Q: The target is a bacterial outer-membrane lipoprotein carrier protein: MRKFLIASLVVVCSFGAGLNFKSLQSDFTQTVFSEGKSVNYKGRFYAKSDNTALWIYESPTPKRIYFDKDKVVVIEDELEQAIISRLDDTPNLTQVLAHAEQIQPTLYKAIYDGVEYFITIKNTLPTTIDYKDKLSNKIKITLSNPVKDALIPKETLTPVIPQGYDIVNQ

The starting nanobody, numbered sequentially like the target, is: QLQLVESGGGLVQAGGSLRLSCTASGSNYDMGWFRQGPGKEREFVASIMWFLGGTYYVDSVKGRFTISRDNAKNTLYLQMNSLKSEDTAVYYCAAQFPGLGFTYIHWGKGTRVTVSS

Co-folded model of the target and the binder:
């Protein structure tokens, strides 16, 4: 006499979960607005859900910014310098997106460290990110051909500091 | 390390002027001033963009404070005129690397400004 106990599994959908990507990469234009003027930074980024990322700024001033869970490495070739900063929290785009809340059909909002981010989604992919930074600059980042969940080789996100650069630790 | 060294703070009578300076190593940083008054949270005062030279001010200092930058000396300035007792605070220099939404601000140690009546 053995009765099979069927526990009713009630699936509770957790809402408030944001946009969850294992990885995201894109070309971008970052427009910074100040006093009715603007400048366009251009580059490419790679970001993973494990809190690693690389932002490559190509113009107007080249630099590479590597994010890890507890540090940031900035490589500034014009200065032949690498800056290594230890941080208690190194947010990256995938973490901002994971905490974003849908507020309209194509618009998400995230708040991180006192900054409000507005993320526009098209065809399941982010296309723009708008925010006001802590220096009161208005920022718009426009993504070109974003790709989600592609494999990003570990070496892509590993800083390589060219020989002869000054290394500045913070 | 990126070093932000403030100077120019002190005691001044209301209606007076001070000029704060902040020397930074490196280039291509957006920079600004923040202040923290007694019992208050740190607040934004003014900022200047590296490439644009564009500026922002909090409303309470507009027309009285002027932010400027000497790129050849990597020095940020805050000219403070018509000072009021409410401007009493520790003033912090700040520098930001341009980074996507993930604002990173390096802080100076601060310089104290006291405005007496």

A: All structures and binding effects here are computed predictions that experiments would have to confirm.

Q: The first round puts serine in place of both Gly54 and Pro98 in the binder. Gly54 grazes target Ser34 and Glu35, and Pro98 grazes target Tyr57, Lys63 and Ile65. Does the binder hold on any differently?

A: Not really; predicted binding is about the same, so the starting design remains the reference, our best so far. Ser54 hydrogen-bonds to target Ser34, but binder Met49 stops resting against that residue, perhaps cancelling the gain.

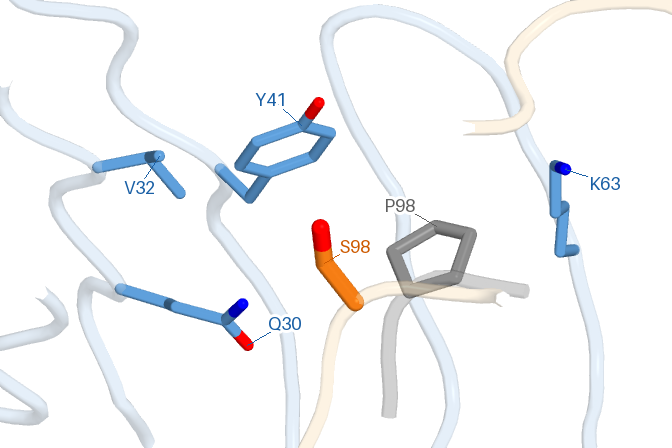
Serine (orange) in place of binder Pro98 (gray), with target Gln30, Val32, Tyr41 and Lys63 (blue). Dashes in these pictures mark polar contacts in a single prediction; the text follows the consensus of the predictions, so the two can differ.

Q: Next come asparagine in place of Met49, which lies against target Val32, Ser34 and Asn137, and proline in place of Gly101, whose backbone hydrogen-bonds to target Tyr131. Do they reduce the hold?

A: No, the predicted hold becomes firmer, and this is the new reference. Asn49 touches target Ser34 and hydrogen-bonds to Asn137, while Pro101 nestles against target Trp55, Tyr57 and Phe67. Pairing two amides could help, as could seating a nonpolar ring among aromatics, but neither effect is isolated.

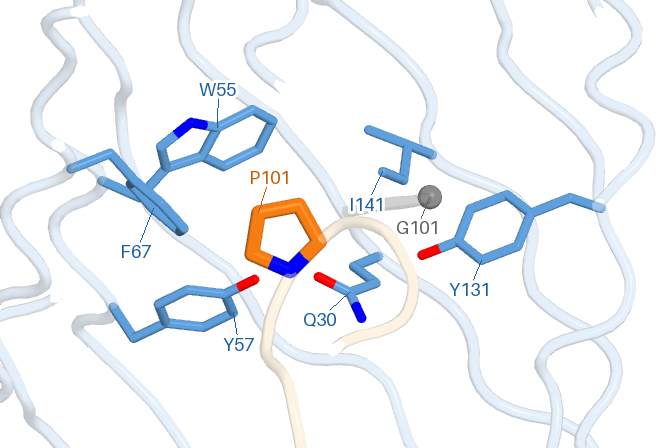
Proline in place of Gly101, the old binder overlaid on the new pose, with target Trp55, Tyr57, Phe67 and Tyr131.

Q: Is binding stronger with valine in place of Phe51, which contacts target Val39 and Pro60, and arginine in place of Tyr56, which contacts target Ser136?

A: No, it is predicted to be weaker. Val51 no longer reaches target Pro60, and Arg56 brings a positive charge near target Lys132. Both lost packing and repulsion may contribute.

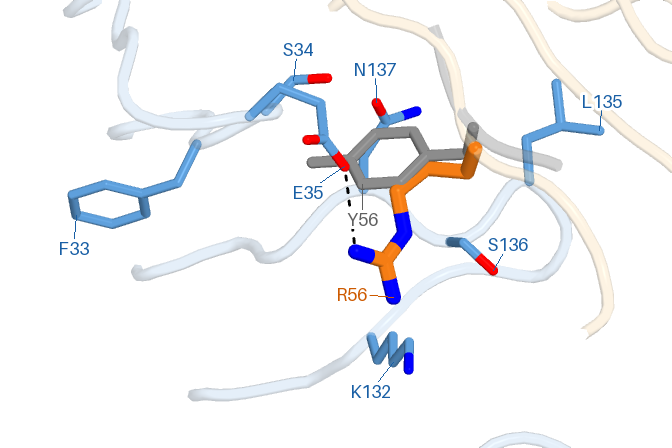
Arginine in place of Tyr56, with target Glu35, Lys132 and Ser136.

Q: Take isoleucine in place of Asn49, the partner of target Asn137, and leucine in place of Thr103, which touches target Asp133 and Lys134 and hydrogen-bonds to the latter's backbone. Does the hold change?

A: Yes, the modelled binder loses some hold. Ile49 and Leu103 still touch target Ser34 and Lys134 respectively, but these nonpolar side chains cannot make the old hydrogen bonds, a plausible cost.

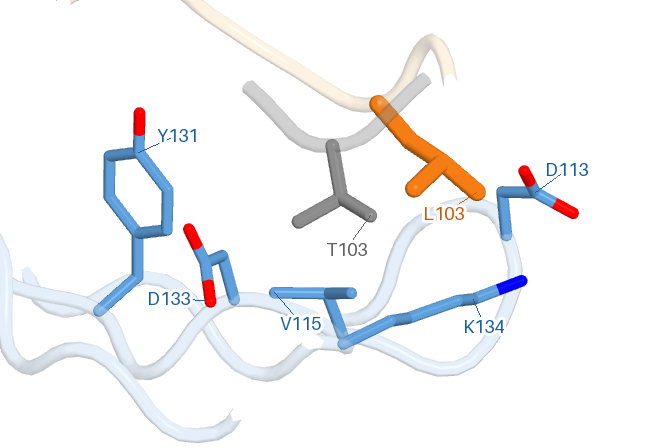
Leucine in place of Thr103, with target Tyr131, Asp133 and Lys134.

Q: Binder Asn49 hydrogen-bonds to target Asn137, Gln96 bonds to target Asp133, and Phe97 rests on target Val74 and Ile83. Does the hold suffer with phenylalanine in place of Asn49, leucine in place of Gln96 and tyrosine in place of Phe97?

A: Yes, the predicted hold is greatly reduced. No reliable bound arrangement emerges, so the new contacts are unknown. Removing two hydrogen-bonding amides at once may be responsible.

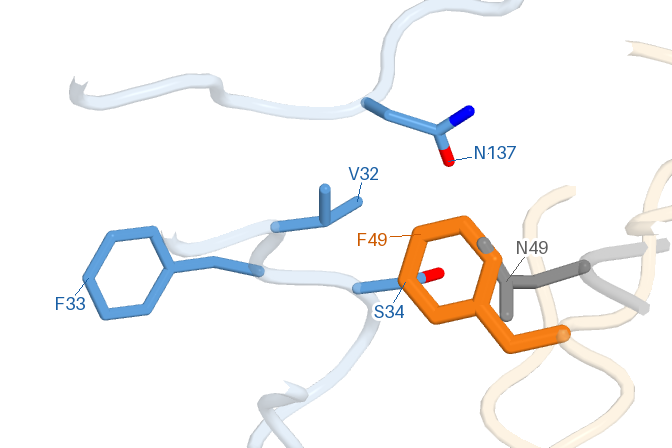
Phenylalanine in place of Asn49, with target Val32, Ser34 and Asn137.

Q: Consider asparagine in place of Asp30, which sits near the similarly charged target Asp133, and tyrosine in place of Pro101, which meets target Trp55, Tyr57 and Phe67. Does this variant bind more strongly?

A: No, it is expected to bind more weakly, despite removing that charge pairing. Tyr101 keeps target Trp55 and hydrogen-bonds to Leu93, Tyr117 and Tyr131. However, binder Pro98 and Leu100 lose backbone hydrogen bonds, and Phe102 leaves target Leu93, suggesting that the larger ring disturbs its loop.

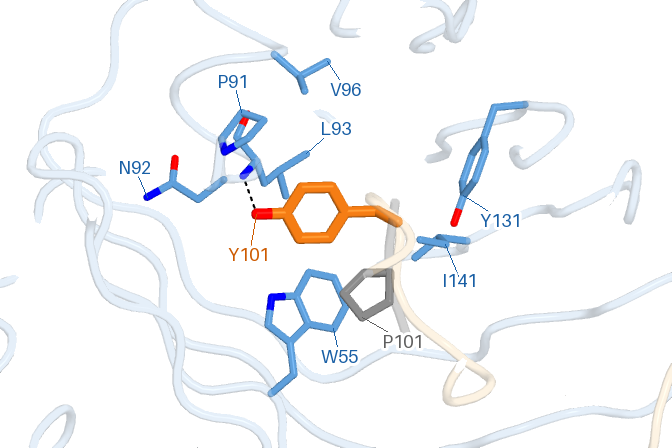
Tyrosine in place of Pro101, with target Trp55, Asn92, Leu93 and Tyr131.

Q: What about arginine in place of Phe97, beside target Val74 and Ile83, and glycine in place of Thr103, beside target Asp133 and Lys134? Is the hold any different?

A: Not really, by prediction. Arg97 forms a salt bridge with target Glu76, while Gly103 has no stable contact and binder Phe51 loses its packing. The gains and losses may balance.

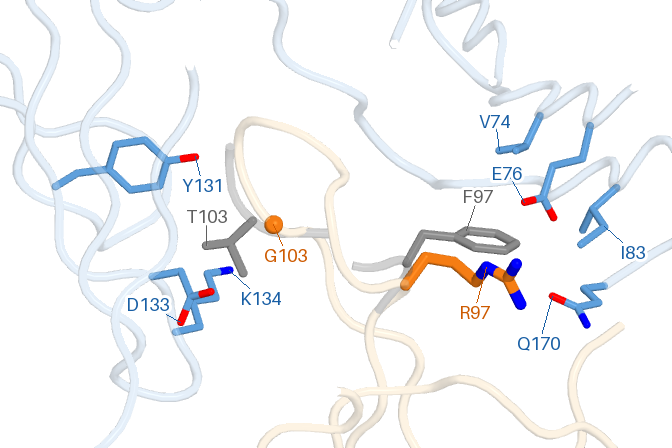
Arginine in place of Phe97 and glycine in place of Thr103, with target Glu76, Ile83 and Lys134.

Q: Binder Phe97 contacts target Val74 and Ile83. The Gly99 backbone bonds to target Gln30 and Tyr57, and Leu100 meets target Gln30 and Ile65. Do tyrosine in place of Phe97, methionine in place of Gly99 and tyrosine in place of Leu100 loosen the hold?

A: No, the computed hold is essentially unaffected. Tyr97 hydrogen-bonds to target Lys63, Met99 keeps the backbone bonds and adds packing, and Tyr100 reaches target Trp55, Phe67 and Pro91. Binder Pro98 and Pro101 each lose a contact, possibly offsetting these additions.

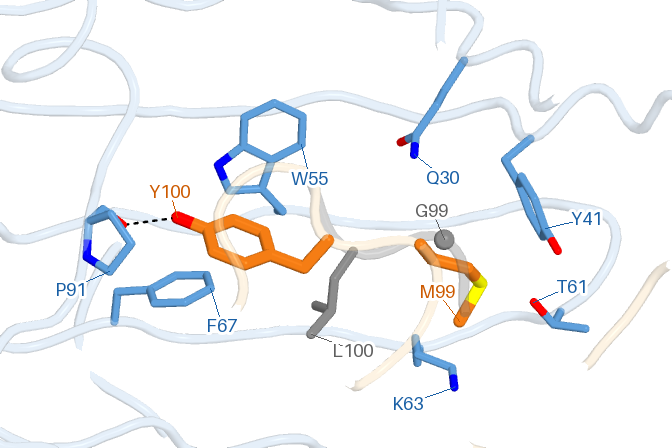
Methionine in place of Gly99 and tyrosine in place of Leu100, with target Tyr41, Trp55, Lys63 and Phe67.

Q: Is binding stronger with asparagine in place of both Thr55 and Leu100? Their backbones hydrogen-bond to target Glu35 and Gln30 respectively, and the leucine touches target Ile65.

A: No, predicted binding is comparable. The contact with target Ile65 goes, but both bonds survive, probably because they need no particular side chain.

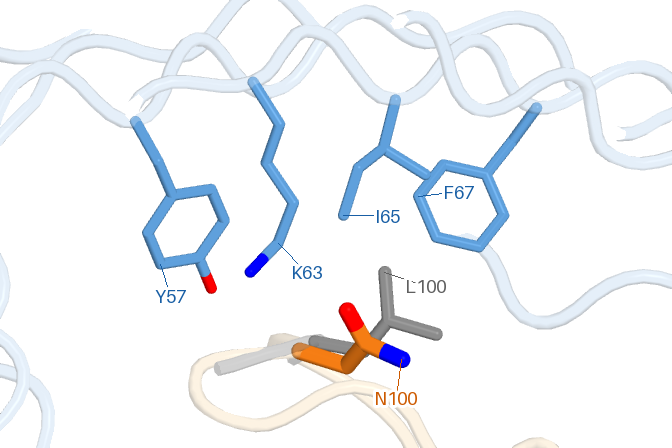
Asparagine in place of Leu100, with target Tyr57, Ile65 and Phe67.

Q: Binder Tyr29 skims target Ile83 and Gln170, Asn49 bonds to target Asn137, and Tyr104 leans on target Leu87. Does the hold change with histidine in place of Tyr29, leucine in place of Asn49 and phenylalanine in place of Tyr104?

A: Yes, it falls sharply in the prediction. His29 finds no lasting partner, Phe104 meets target Ser85 and Leu87, and Leu49 touches target Val32 and Ser34 without bonding to Asn137. Binder Thr55 also loses its backbone bond. Position 49 is again a suspect, though never changed alone.

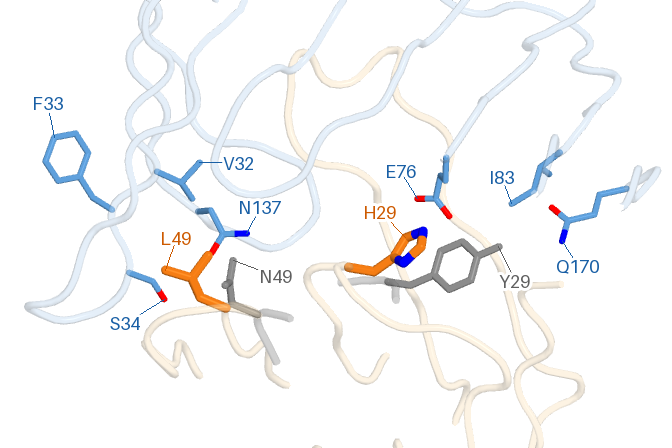
Leucine in place of Asn49 and histidine in place of Tyr29, with target Ser34, Ile83, Asn137 and Gln170.

Q: Is the hold reduced by glutamate in place of Phe51, against target Val39 and Pro60, and lysine in place of Tyr104, against target Leu87?

A: No, the modelled hold is similar, although the binder shifts. Glu51 touches target Tyr41 and hydrogen-bonds to Thr61, while Lys104 meets target Asp113. These new partners may compensate for the old ones.

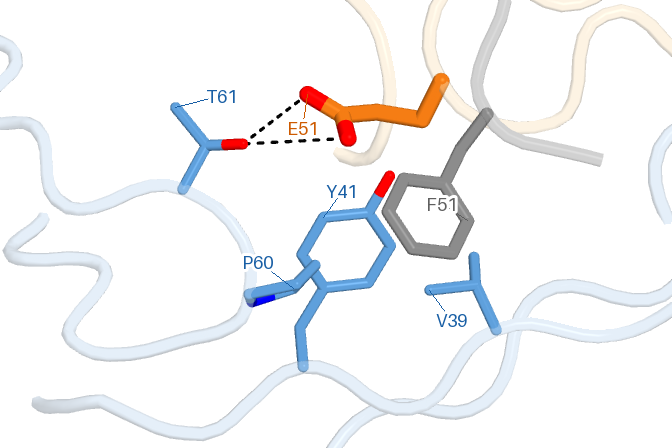
Glutamate in place of Phe51, with target Val39, Tyr41, Pro60 and Thr61.

Q: Now take serine in place of Pro98, whose backbone bonds to target Lys63, and leucine in place of Ile105, which contacts target Lys134 and Leu135. Is binding stronger?

A: Yes, it is predicted to be stronger, and both substitutions join the reference. Ser98 only brushes target Lys63, and Leu105 keeps the same partners, so the contacts do not explain the gain.

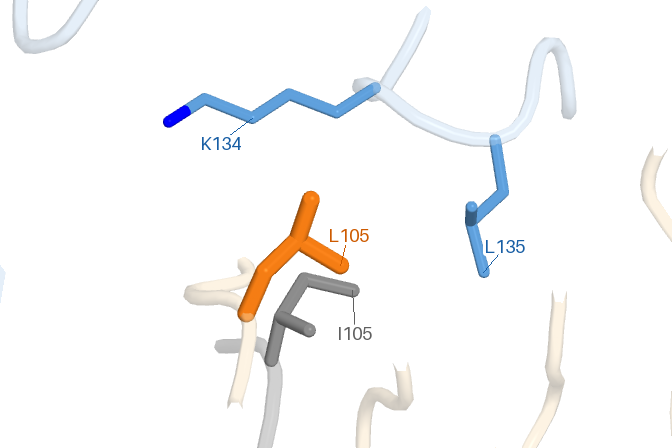
Leucine in place of Ile105, with target Lys134 and Leu135.

Q: Binder Met31 only grazes target Leu135, as Ser98 does target Lys63, and Thr103 now just skims target Pro91 and Asp133. Do phenylalanine in place of Met31, arginine in place of Ser98 and leucine in place of Thr103 alter the hold?

A: Yes, the predicted hold weakens. Phe31 and Arg98 hardly engage, while Leu103 rests on target Asp133 and Lys134. The contacts offer no clear cause.

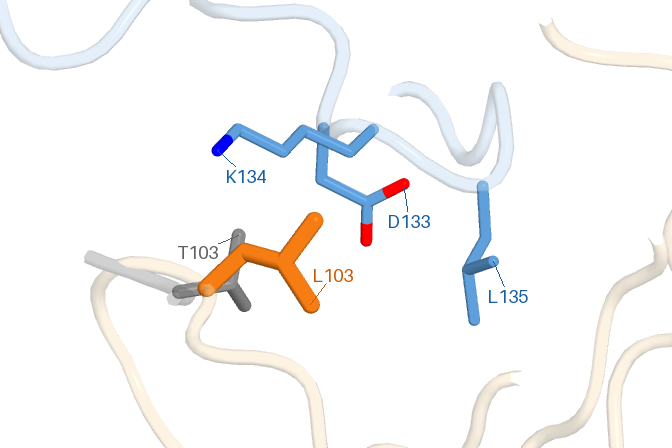
Leucine in place of Thr103, with target Asp133, Lys134 and Leu135.

Q: Binder Leu52 lies along target Ser34, Lys37, Ser38 and Val39, and Gly54 brushes target Ser34 and Glu35. Do valine in place of Leu52 and glutamate in place of Gly54 reduce the hold?

A: Yes, the computed hold is reduced. The shorter Val52 loses target Ser34, which Glu54 now touches, and binder Thr55 and Tyr56 lose hydrogen bonds to target Glu35. Added bulk and negative charge may unsettle this acidic turn.

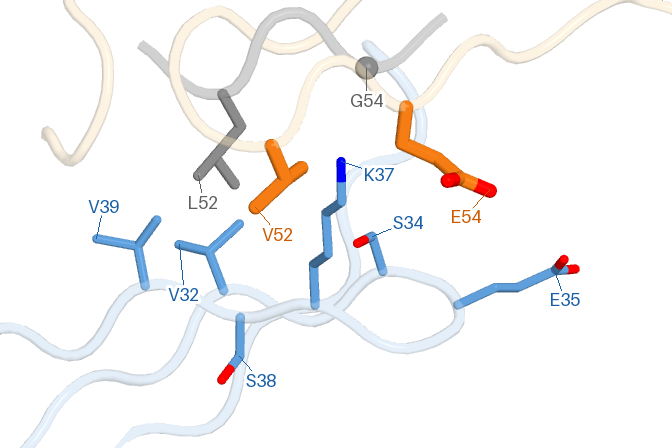
Valine in place of Leu52 and glutamate in place of Gly54, with target Ser34, Glu35, Lys37 and Val39.

Q: Binder Thr55 bonds to target Glu35, Phe97 contacts target Val74 and Ile83, and Tyr104 contacts target Val72 and Leu87. Is binding stronger with lysine in place of Thr55, arginine in place of Phe97 and glutamate in place of Tyr104?

A: Yes, predicted binding is stronger, making this the reference. Lys55 keeps the backbone bond, Arg97 forms a salt bridge with target Asp89, and Glu104 hydrogen-bonds to target Asn92 despite the nearby negative charge of Asp113. These polar links may help, as may the repacking of binder Leu100 and Pro101.

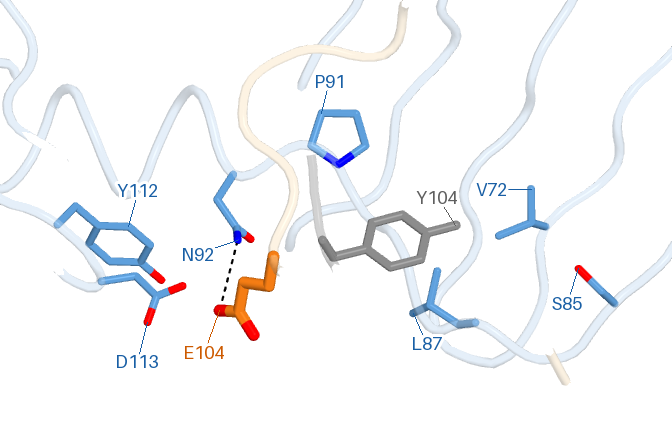
Glutamate in place of Tyr104, with target Val72, Leu87, Asn92 and Asp113.

Q: Which design is best overall?

A: That last reference, predicted to bind far better than the start, with a confidently modelled interface. It carries Asn49, Lys55, Arg97, Ser98, Pro101, Glu104 and Leu105: QLQLVESGGGLVQAGGSLRLSCTASGSNYDMGWFRQGPGKEREFVASINWFLGGKYYVDSVKGRFTISRDNAKNTLYLQMNSLKSEDTAVYYCAAQRSGLPFTELHWGKGTRVTVSS

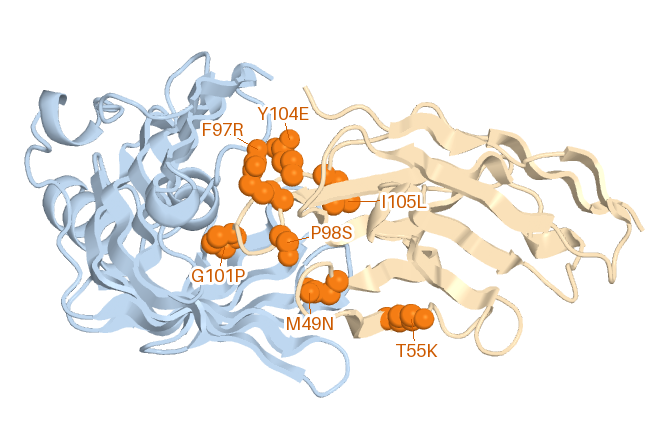
The final complex, with the target pale blue, the binder pale orange and substituted side chains as orange spheres.

Q: What does this target want from a binder?

A: The predictions favor a nonpolar loop, binder Leu100, Pro101 and Phe102, against the target's aromatic surface around Trp55, although position 100 tolerates variety. Binder Phe34, Phe44 and Leu105 cover target Leu135, and Leu52 lies along the target strand bearing Val39.

Around these, they favor polar side chains: Asn49 for target Asn137, Gln96 for target Asp133, Arg97 for target Asp89 and Glu104 for target Asn92. Binder positions 55 and 99 bond through their backbones and accept different side chains.

The predictions argue against hydrophobic residues at binder position 49, tyrosine at 101, leucine at 103, valine at 51 with arginine at 56, and valine at 52 with glutamate at 54. Since substitutions always come in groups, each individual preference remains an inference.